Side-chain substitutions in a minibinder directed against TctC

The target is the tripartite-type tricarboxylate transporter receptor subunit TctC from Alphaproteobacteria.

Target sequence: MGERLMFTESLTQFGRRSFAKLAAAGAVMALTGTGALAQDDAANFYEGKTVTIYVGFSPGGGYDLYGRLAADFLGDHIPGNPTVIVENMPGAGGRRAAQFLYQAAPQDGTALSVIVQSIALDSATGAIPGDLDASEFNAIGRLTANYEMGIVWHEMPVKSFEDAKVHEIAFGSTGAGSASYFVPKMLNDIEGTKFNVIAGYRGTSASTLAMEQGEIDAAMIGLAGLRASRPDWLPDGTAVPIWQLAVEPHPDFPDVPAVGQLGNTDADKEMLRLVAGAASVGRSLVTTPNVPAERVEILRTAFDEMLQDADFQAAVTQRNQEIDPATGAELQQIIADQMNVSDAAIEQIRGYLVAE

Starting binder sequence: MPEFSGKGETPRETWIEALELLAEFAEERGDPGLAEFYRQMIAQAEQLSDEDAAFIFALPDASLDPEDEDDYEELAELFEEVGEHMRELLR

Predicted starting complex, target first:
């Protein structure tokens, strides 16, 4: 009832609101002279334009699905109603697309990206050529945080993070070089946990099956994927969350330790915060560094309005996608905070990335 | 796909060989933009210490969503071979 009614009303209201913004820009011009010229430039810029959302991964993954979700609805909230499309630009773990956005894409507000969530780590470590500074991107808004959970099978004597310091358990991981491999190793070294990390478990399906079969006792699994594939595991206690790869706890798990808040030294804390910070970026839209401020605000406003659009909300539900939004200003601060990291913390990460 | 020779005697040289193969792979697939990206990484790597080159090679896939990986079987084998050689050089 409500979603169907909101969907229908939102489509009707959406069209009228877009045209009303154009009309309001004209009225402001009549009242403010020189301000009217600036308003006309920003308000009219997108008419007849194509806005491209660059996605640094192949079609069908999480970045692509959220990019296409935004492409379907964002243009309806931008004055001038530009066409919004997705362009997949895979390569180098999203670093190729980030570099393209930073230095080669149009700098006029028509190039957006669902930026790789590791962008601050990649920027701070120099992993992207061209001296990319992630804090220079203009943040538009976050669609969802991307929480990864350290979970343990219910038959194990480990029911909490502290229990993992006493009992050795098998922790399944994708393999060396992956976050699912090095994060439990970092926790062992920094916090004294006893994870026995085992390679060869790619993705939620493989990890959950392996846990059911007793091949592994624990794994790092994305919360959204776990809820979709095993909706009863967390509510029923079939799997017990003992940590989360995040800077702030997910609201549903306030007492589960957030890795980004752990550590015993300043360097440990900075390192864990940088690694855990990817969750806070999640699936986020940014634009290029040199976009005029008025256009950034147009895009931010369009994003905020899109989140309230009943048709957008219905699509999120129908596609089984999660929304955990942040505004453009909040996202800008999230990235800036992650870039505030010492060289000492970066040096410490090195030892875990080349571990056997 | 060209084969990893393991001719590099340092982590930096090993990373450069890997990047050269990635650039060739990108050209074979008709993606000159990706090939140029890898050539820029080669130019960067020529300025790196061995420690920094090994570090950049080993940076995590912070996507944390396996369905978002650009996982071609040919690249997986390459990265395993490069990783094994890197680990031997760093011992």
């Amino acid at each position: 009832m409500g979603e169907r009614l909101m969907f229908t009303e939102s489509l009707t209201q959406f069209g009228r609101r877009s045209f009303a913004k154009l009309a309001a820009a004209g009225a402001v011009m009549a009242l403010t002279g020189t301000g009217a010229l600036a308003q006309d430039d920003a308000a009219n810029f997108y008419e007849g334009k194509t806005v491209t959302i660059y996605v640094g991964f192949s079609p069908g993954g999480g970045y692509d699905l959220y990019g296409r979700l935004a492409a379907d609805f964002l243009g309806d909230h931008i004055p001038g109603n530009p066409t919004v499309i997705v362009e997949n630009m895979p390569g180098a773990g999203g670093r190729r697309a980030a570099q393209f956005l930073y230095q080669a894409a149009p700098q006029d507000g028509t190039a957006l990206s669902v930026i790789v969530q590791s962008i601050a780590l990649d920027s701070a470590t120099g992993a992207i050529p061209g001296d990319l500074d992630a804090s220079e991107f203009n943040a538009i808004g976050r669609l969802t945080a991307n929480y990864e959970m350290g979970i343990v099978w219910h038959e194990m004597p480990v029911k909490s993070f502290e229990d993992a310091k006493v009992h050795e358990i098998a922790f399944g991981s994708t393999g060396a070089g992956s976050a699912s491999y090095f994060v439990p190793k970092m926790l062992n070294d920094i916090e004294g946990t006893k994870f026995n990390v085992i390679a060869g478990y790619r993705g939620t399906s493989a990890s959950t099956l392996a846990m059911e079969q007793g091949e592994i006792d624990a794994a790092m699994i994305g919360l959204a994927g776990l809820r979709a594939s095993r909706p009863d595991w967390l509510p029923d206690g079939t799997a017990v969350p003992i940590w989360q790869l995040a800077v702030e706890p997910h609201p549903d798990f306030p007492d589960v330790p957030a890795v980004g808040q752990l550590g015993n030294t300043d360097a440990d804390k900075e390192m864990l915060r940088l690694v855990a910070g990817a969750a806070s970026v999640g699936r986020s839209l940014v634009t290029t560094p040199n976009v005029p401020a008025e256009r950034v605000e147009i895009l931010r406003t369009a994003f905020d309005e899109m989140l309230q659009d009943a048709d957008f909300q219905a699509a999120v539900t129908q596609r089984n996608q999660e929304i955990d939004p942040a505004t453009g200003a909040e996202l800008q601060q999230i990235i800036a905070d992650q870039m505030n990291v010492s060289d000492a913390a970066i040096e410490q990460i090195r030892g875990y990335l080349v571990a056997e | 796909m060209p084969e990893f020779s393991g001719k590099g005697e340092t982590p930096r040289e090993t990373w450069i060989e890997a990047l050269e193969l990635l650039a060739e792979f990108a050209e074979e697939r008709g993606d000159p933009g990706l090939a140029e990206f890898y050539r820029q990484m080669i130019a960067q790597a020529e300025q790196l210490s061995d420690e920094d080159a090994a570090f950049i090679f080993a940076l995590p896939d912070a996507s944390l969503d396996p369905e978002d990986e650009d996982d071609y079987e040919e690249l997986a084998e390459l990265f395993e071979e490069v990783g094994e050689h890197m680990r031997e050089l760093l011992r």

All structures and effects on binding described here are computed predictions, and none has been measured.

Bearing the p.Asp61Pro substitution, the binder is predicted to bind the target more strongly. Asp61, in its third helix, only grazes target Gly177, whereas proline rests against it. Hydrogen bonds also appear from the binder's Ala62 and Asp70 to target Ser118 and Ser58, respectively, suggesting that the rigid ring favors a better-fitting local backbone. This mutant becomes the parent sequence.

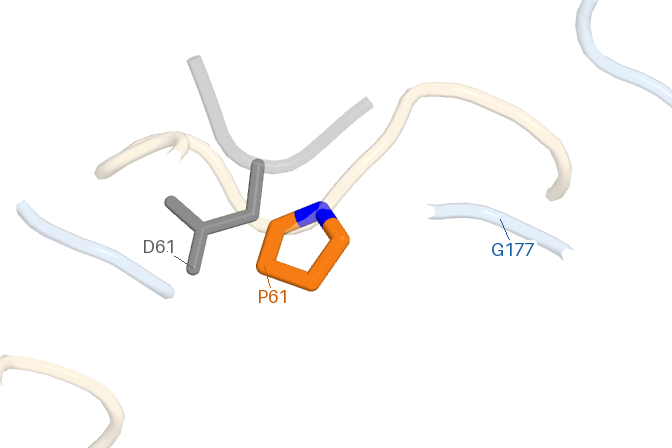
The p.Asp61Pro substitution beside target Gly177, with the old side chain gray, the new one orange and the target blue. These views use one predicted model apiece and draw its polar contacts as dashes; the discussion ignores those that don't recur across predictions.

In essence, p.Ala58Phe pushes predicted binding upward. Alanine at this third-helix position reaches only target Leu353, while phenylalanine covers Val354 as well. Fuller burial of this hydrophobic patch on a target helix probably accounts for the gain, and the substitution is retained.

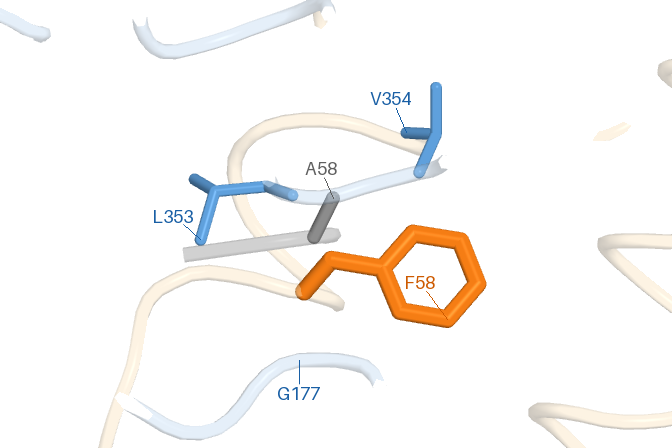
The p.Ala58Phe substitution with target Gly177, Leu353 and Val354.

For the p.Pro60Phe mutant, the modelled strength of binding grows. Proline lies against target Ser178, Ala179, Phe182 and Leu353; with phenylalanine the binder shifts, and the residue instead meets target Ala92 and Arg95, hydrogen bonding to the latter through its backbone. Binder Tyr38 and Ser63 also gain bonds to the target backbone. The benefit may come from the ring, the repositioning or both, and Phe60 is carried forward.

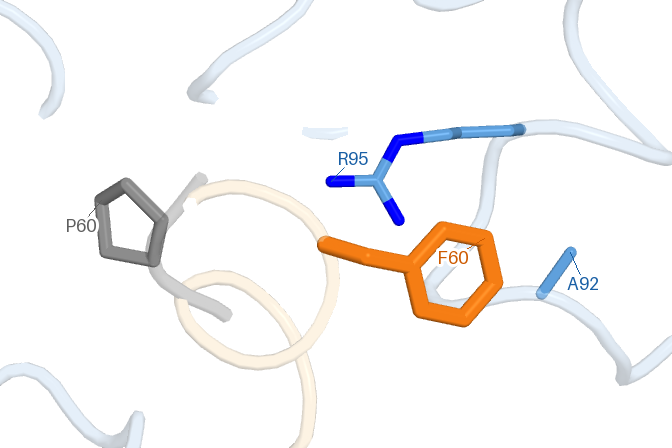
The p.Pro60Phe substitution with target Ala92 and Arg95, the old binder superposed on the new pose.

If p.Leu64Phe is introduced, the parent sequence is expected to be roughly matched as a binder. The loop leucine scarcely reaches target Gly93, and phenylalanine settles against both Ala92 and Gly93. Binder Gln44 meanwhile loses its packing against target Pro129, perhaps offsetting the added contact. Leu64 stays.

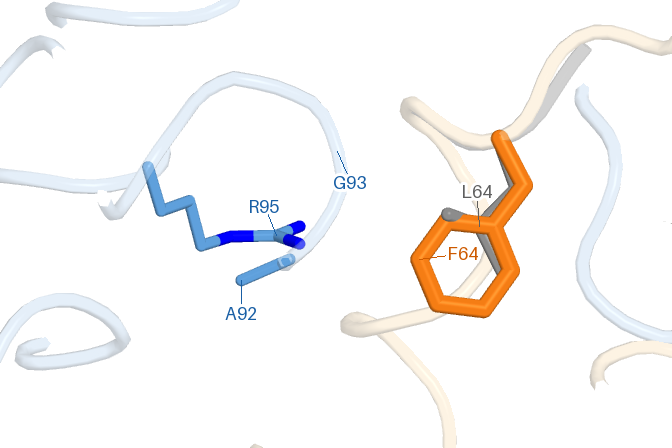
The p.Leu64Phe substitution near target Ala92, Gly93 and Arg95.

With the p.Asp68Gly substitution, the binder is predicted to hold the target less strongly. In the binder's loop, Asp68 lies against target Phe57 and Tyr63 and hydrogen bonds to the backbone of target Ser58 and Gly62. Glycine keeps only a glancing contact with Phe57, presumably removing an anchor while making the loop more flexible. The mutant is set aside.

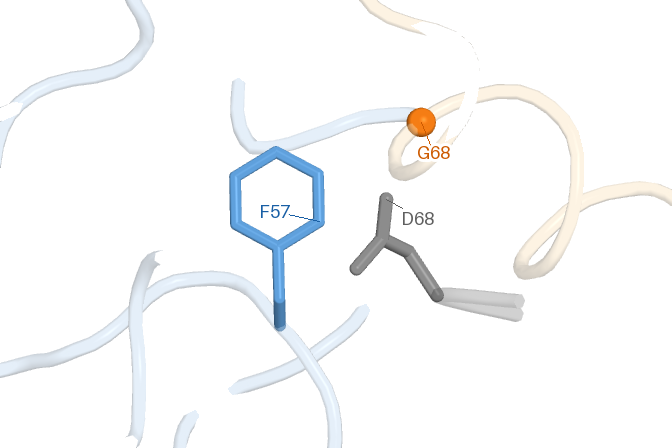
The p.Asp68Gly substitution with target Phe57, the old binder superposed on the new pose.

Overall, p.Leu90Pro drives computed binding downward. Leu90, in the binder's fourth helix, merely brushes target Val354, and proline makes no lasting contact. Since so little direct contact is at stake, distortion of the helix by proline is the likelier cause, consistent with nearby binder Arg87 losing its hydrogen bond to the Val354 backbone. Leucine is kept.

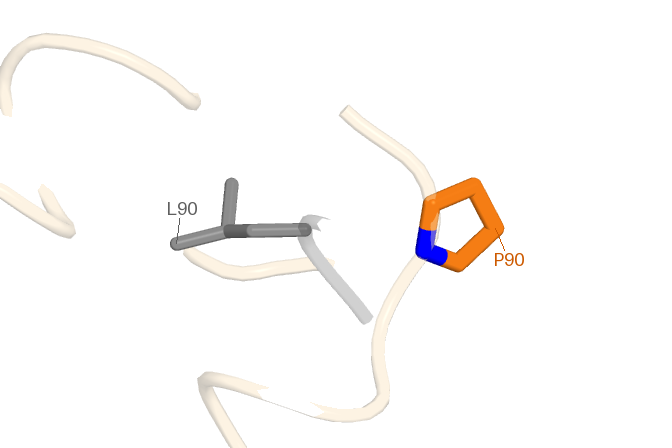
The p.Leu90Pro substitution, the old binder superposed on the new pose, with no target residue near enough to draw.

For the p.Phe37Leu + p.Phe58Ile mutant, the predicted strength of binding shrinks sharply. Phe37, in the binder's second helix, sits among target Ala92, Arg95, Arg96, Gln99 and Pro129, of which leucine retains only Arg96 and Pro129. Binder Ile58 keeps target Leu353 but exchanges Val354 for Phe182 and Ile349. Both aromatic rings disappear together, so this mutant alone cannot apportion the loss. Neither substitution is adopted.

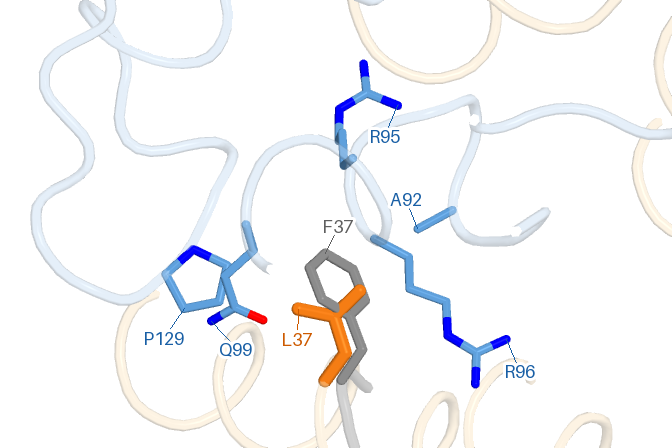
The p.Phe37Leu substitution among target Ala92, Arg95, Arg96, Gln99 and Pro129.

If p.Met41Val is made, the mutant is expected to bind about as well as the parent sequence. Methionine and valine both contact target Pro129 from the second helix, so the longer side chain appears dispensable. The parent sequence keeps Met41.

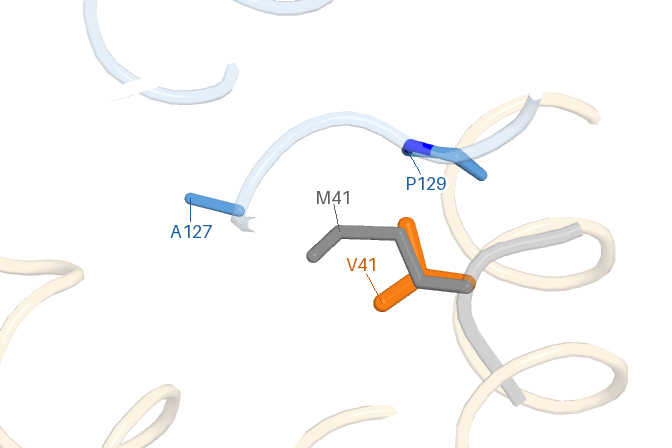
The p.Met41Val substitution beside target Ala127 and Pro129.

Carrying p.Phe37Met, the binder is modelled to bind far less strongly. Methionine preserves the ring's contacts with target Ala92, Arg95, Arg96 and Pro129 but misses Gln99, and the backbone of binder Glu51 loses its bond to target Arg350. The penalty is large for so modest a change in contacts, suggesting that a flexible chain cannot fill this site as a flat ring does. Phe37 is retained.

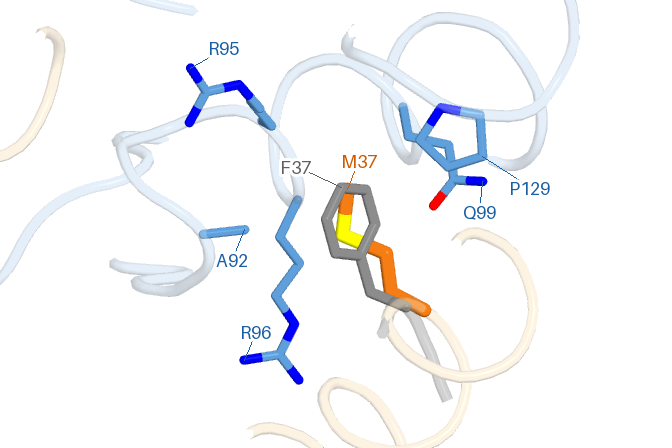
The p.Phe37Met substitution among target Ala92, Arg95, Arg96, Gln99 and Pro129.

In effect, p.Glu51Asp leaves predicted binding where it was. Glu51, in the binder's third helix, hydrogen bonds through its backbone to target Arg350, whereas aspartate makes only marginal contact. That bond therefore seems to contribute little, and is unlikely to explain the preceding result. The substitution is not taken up.

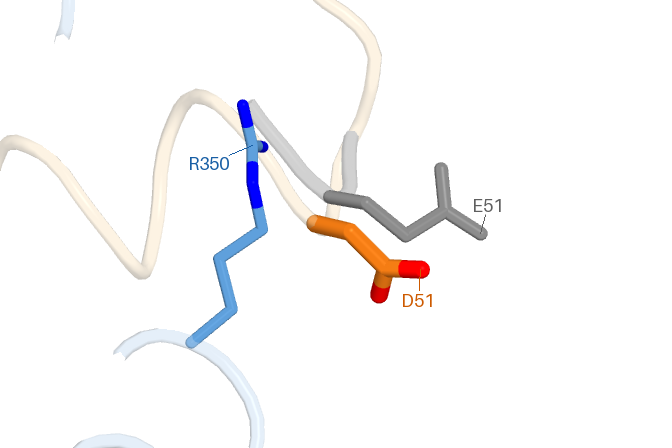
The p.Glu51Asp substitution beside target Arg350.

For the p.Ser63Asn mutant, the computed strength of binding persists at about the same level. Both residues, in the third helix, touch target Gly93 and hydrogen bond to its backbone. Asparagine trades serine's bond to target Arg95 for bonds to Ser118 and Asp122, apparently an even exchange, perhaps because polar groups must shed water to pair. Ser63 remains.

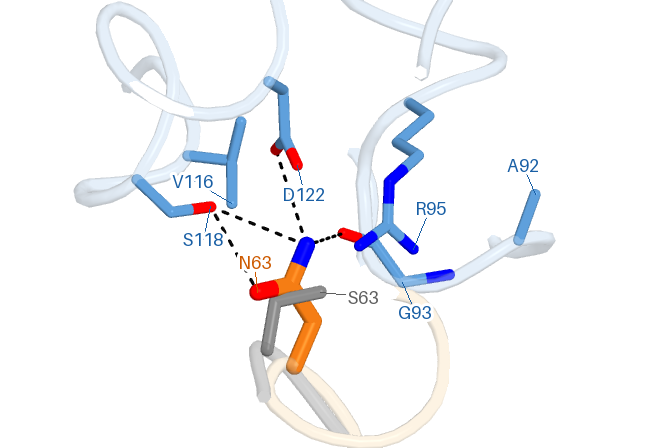
The p.Ser63Asn substitution with target Gly93, Arg95, Ser118 and Asp122.

If p.Phe37Gln + p.Leu90Met goes ahead, the parent sequence is predicted to be much the better binder. The mutant cannot be placed reliably on the target, so its contacts cannot be compared. Loss of the well-packed binder Phe37 is a more plausible cause than replacement of the peripheral Leu90, given the effect of p.Phe37Met, although neither change is isolated here. Both are discarded.

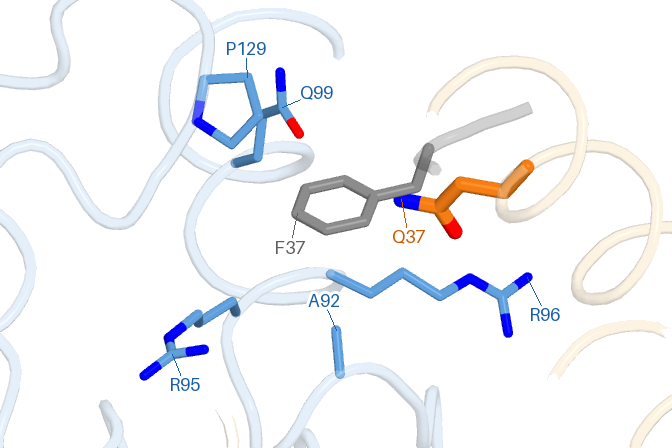
The p.Phe37Gln substitution with target Ala92, Arg95, Arg96, Gln99 and Pro129.

Bearing p.Phe37Tyr, the binder has essentially unchanged predicted affinity. Tyrosine meets the same target residues as phenylalanine, including Gln99, which leucine and methionine both miss. This supports the inference that the site needs an aromatic ring, the hydroxyl being tolerated without evident benefit. The parent sequence is unaltered.

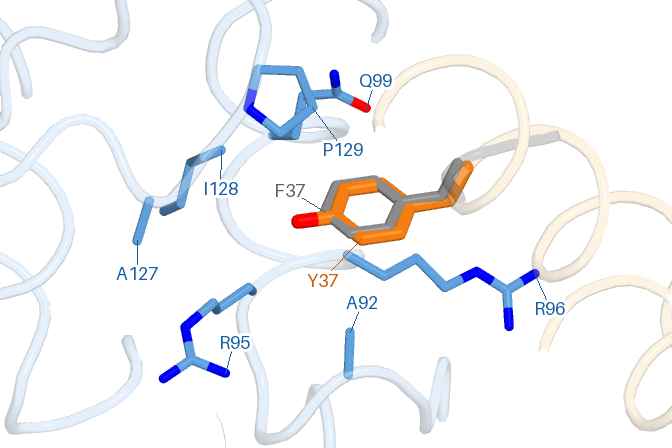
The p.Phe37Tyr substitution among target Ala92, Arg95, Arg96, Gln99 and Ala127 to Pro129.

Taken together, p.Ile56Leu + p.Asp68Glu pushes modelled binding upward. In the binder's third helix, Leu56 rests on target Ala127 as isoleucine did. Binder Glu68 keeps aspartate's contacts with target Phe57, Gly62 and Tyr63, gives up the backbone bond to Ser58, and adds packing against Gly61 and a salt bridge to Arg283. The longer reach of the carboxylate is a plausible explanation, but neither substitution is tested alone. Both enter the parent sequence.

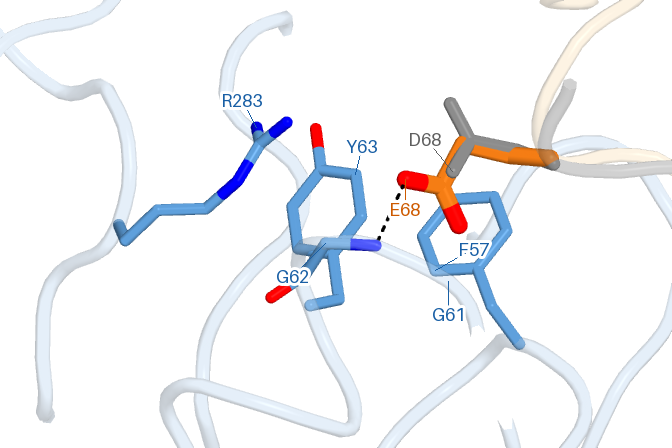
The p.Asp68Glu substitution with target Phe57, Gly61, Gly62, Tyr63 and Arg283.

For the p.Phe58Ile mutant, the expected strength of binding shrinks. Isoleucine still touches target Leu353 and Val354, but binder Phe55 and Leu59 both lose their packing against Leu353, so the ring may help to seat this whole face of the helix. Ile58 may thus also have contributed to the larger loss seen alongside p.Phe37Leu. Phe58 is kept.

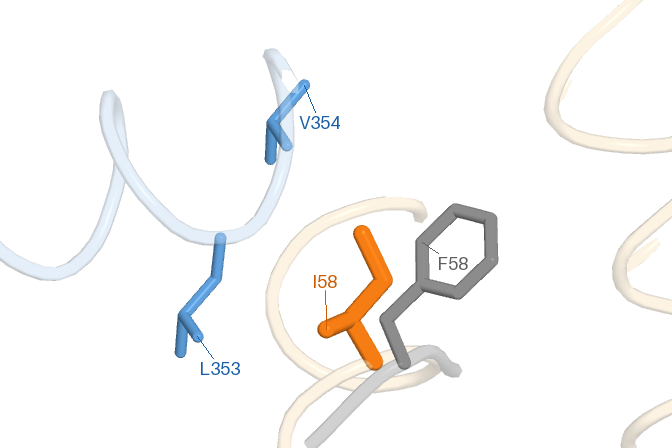
The p.Phe58Ile substitution beside target Leu353 and Val354.

The best design overall carries p.Ile56Leu + p.Ala58Phe + p.Pro60Phe + p.Asp61Pro + p.Asp68Glu. It is predicted to bind far better than the starting binder, and its interface is modelled with confidence.

Final binder sequence: MPEFSGKGETPRETWIEALELLAEFAEERGDPGLAEFYRQMIAQAEQLSDEDAAFLFFLFPASLDPEEEDDYEELAELFEEVGEHMRELLR

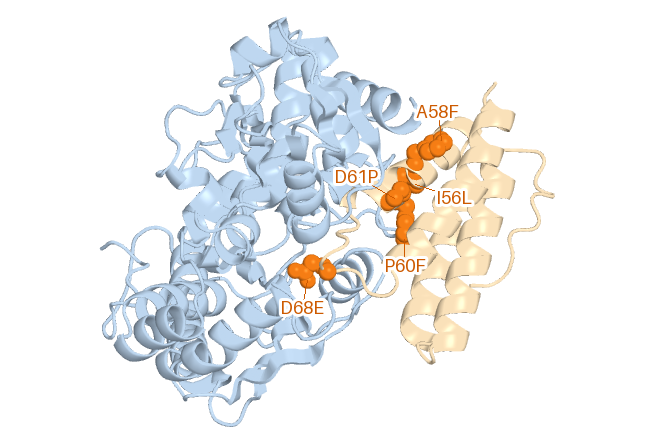
The final complex, with the target pale blue, the binder pale orange and the side chains that differ from the start as orange spheres.

The predictions favor, above all, an aromatic ring at binder position 37, either phenylalanine or tyrosine, lodged among target Ala92, Arg95, Arg96, Gln99 and Pro129. Along the third helix they favor phenylalanine at 58 over target Leu353 and Val354, phenylalanine at 60 by target Ala92, and proline at 61, which meets target Gly177 when introduced. In the following loop they favor an acidic residue at 68, with the best result coming from glutamate, which reaches target Arg283, in combination with leucine at 56. The packing of binder Phe55 and the salt bridges from binder Asp31, Asp52 and Glu73 to target Arg96, Arg350 and Arg202, respectively, also belong to the modelled interface, although their importance is untested.

The substitutions tried at binder positions 41, 51, 63 and 64 make little predicted difference, even where they add contacts. The predictions argue against a non-aromatic residue at 37, a smaller side chain such as alanine or isoleucine at 58, glycine at 68 and proline at 90.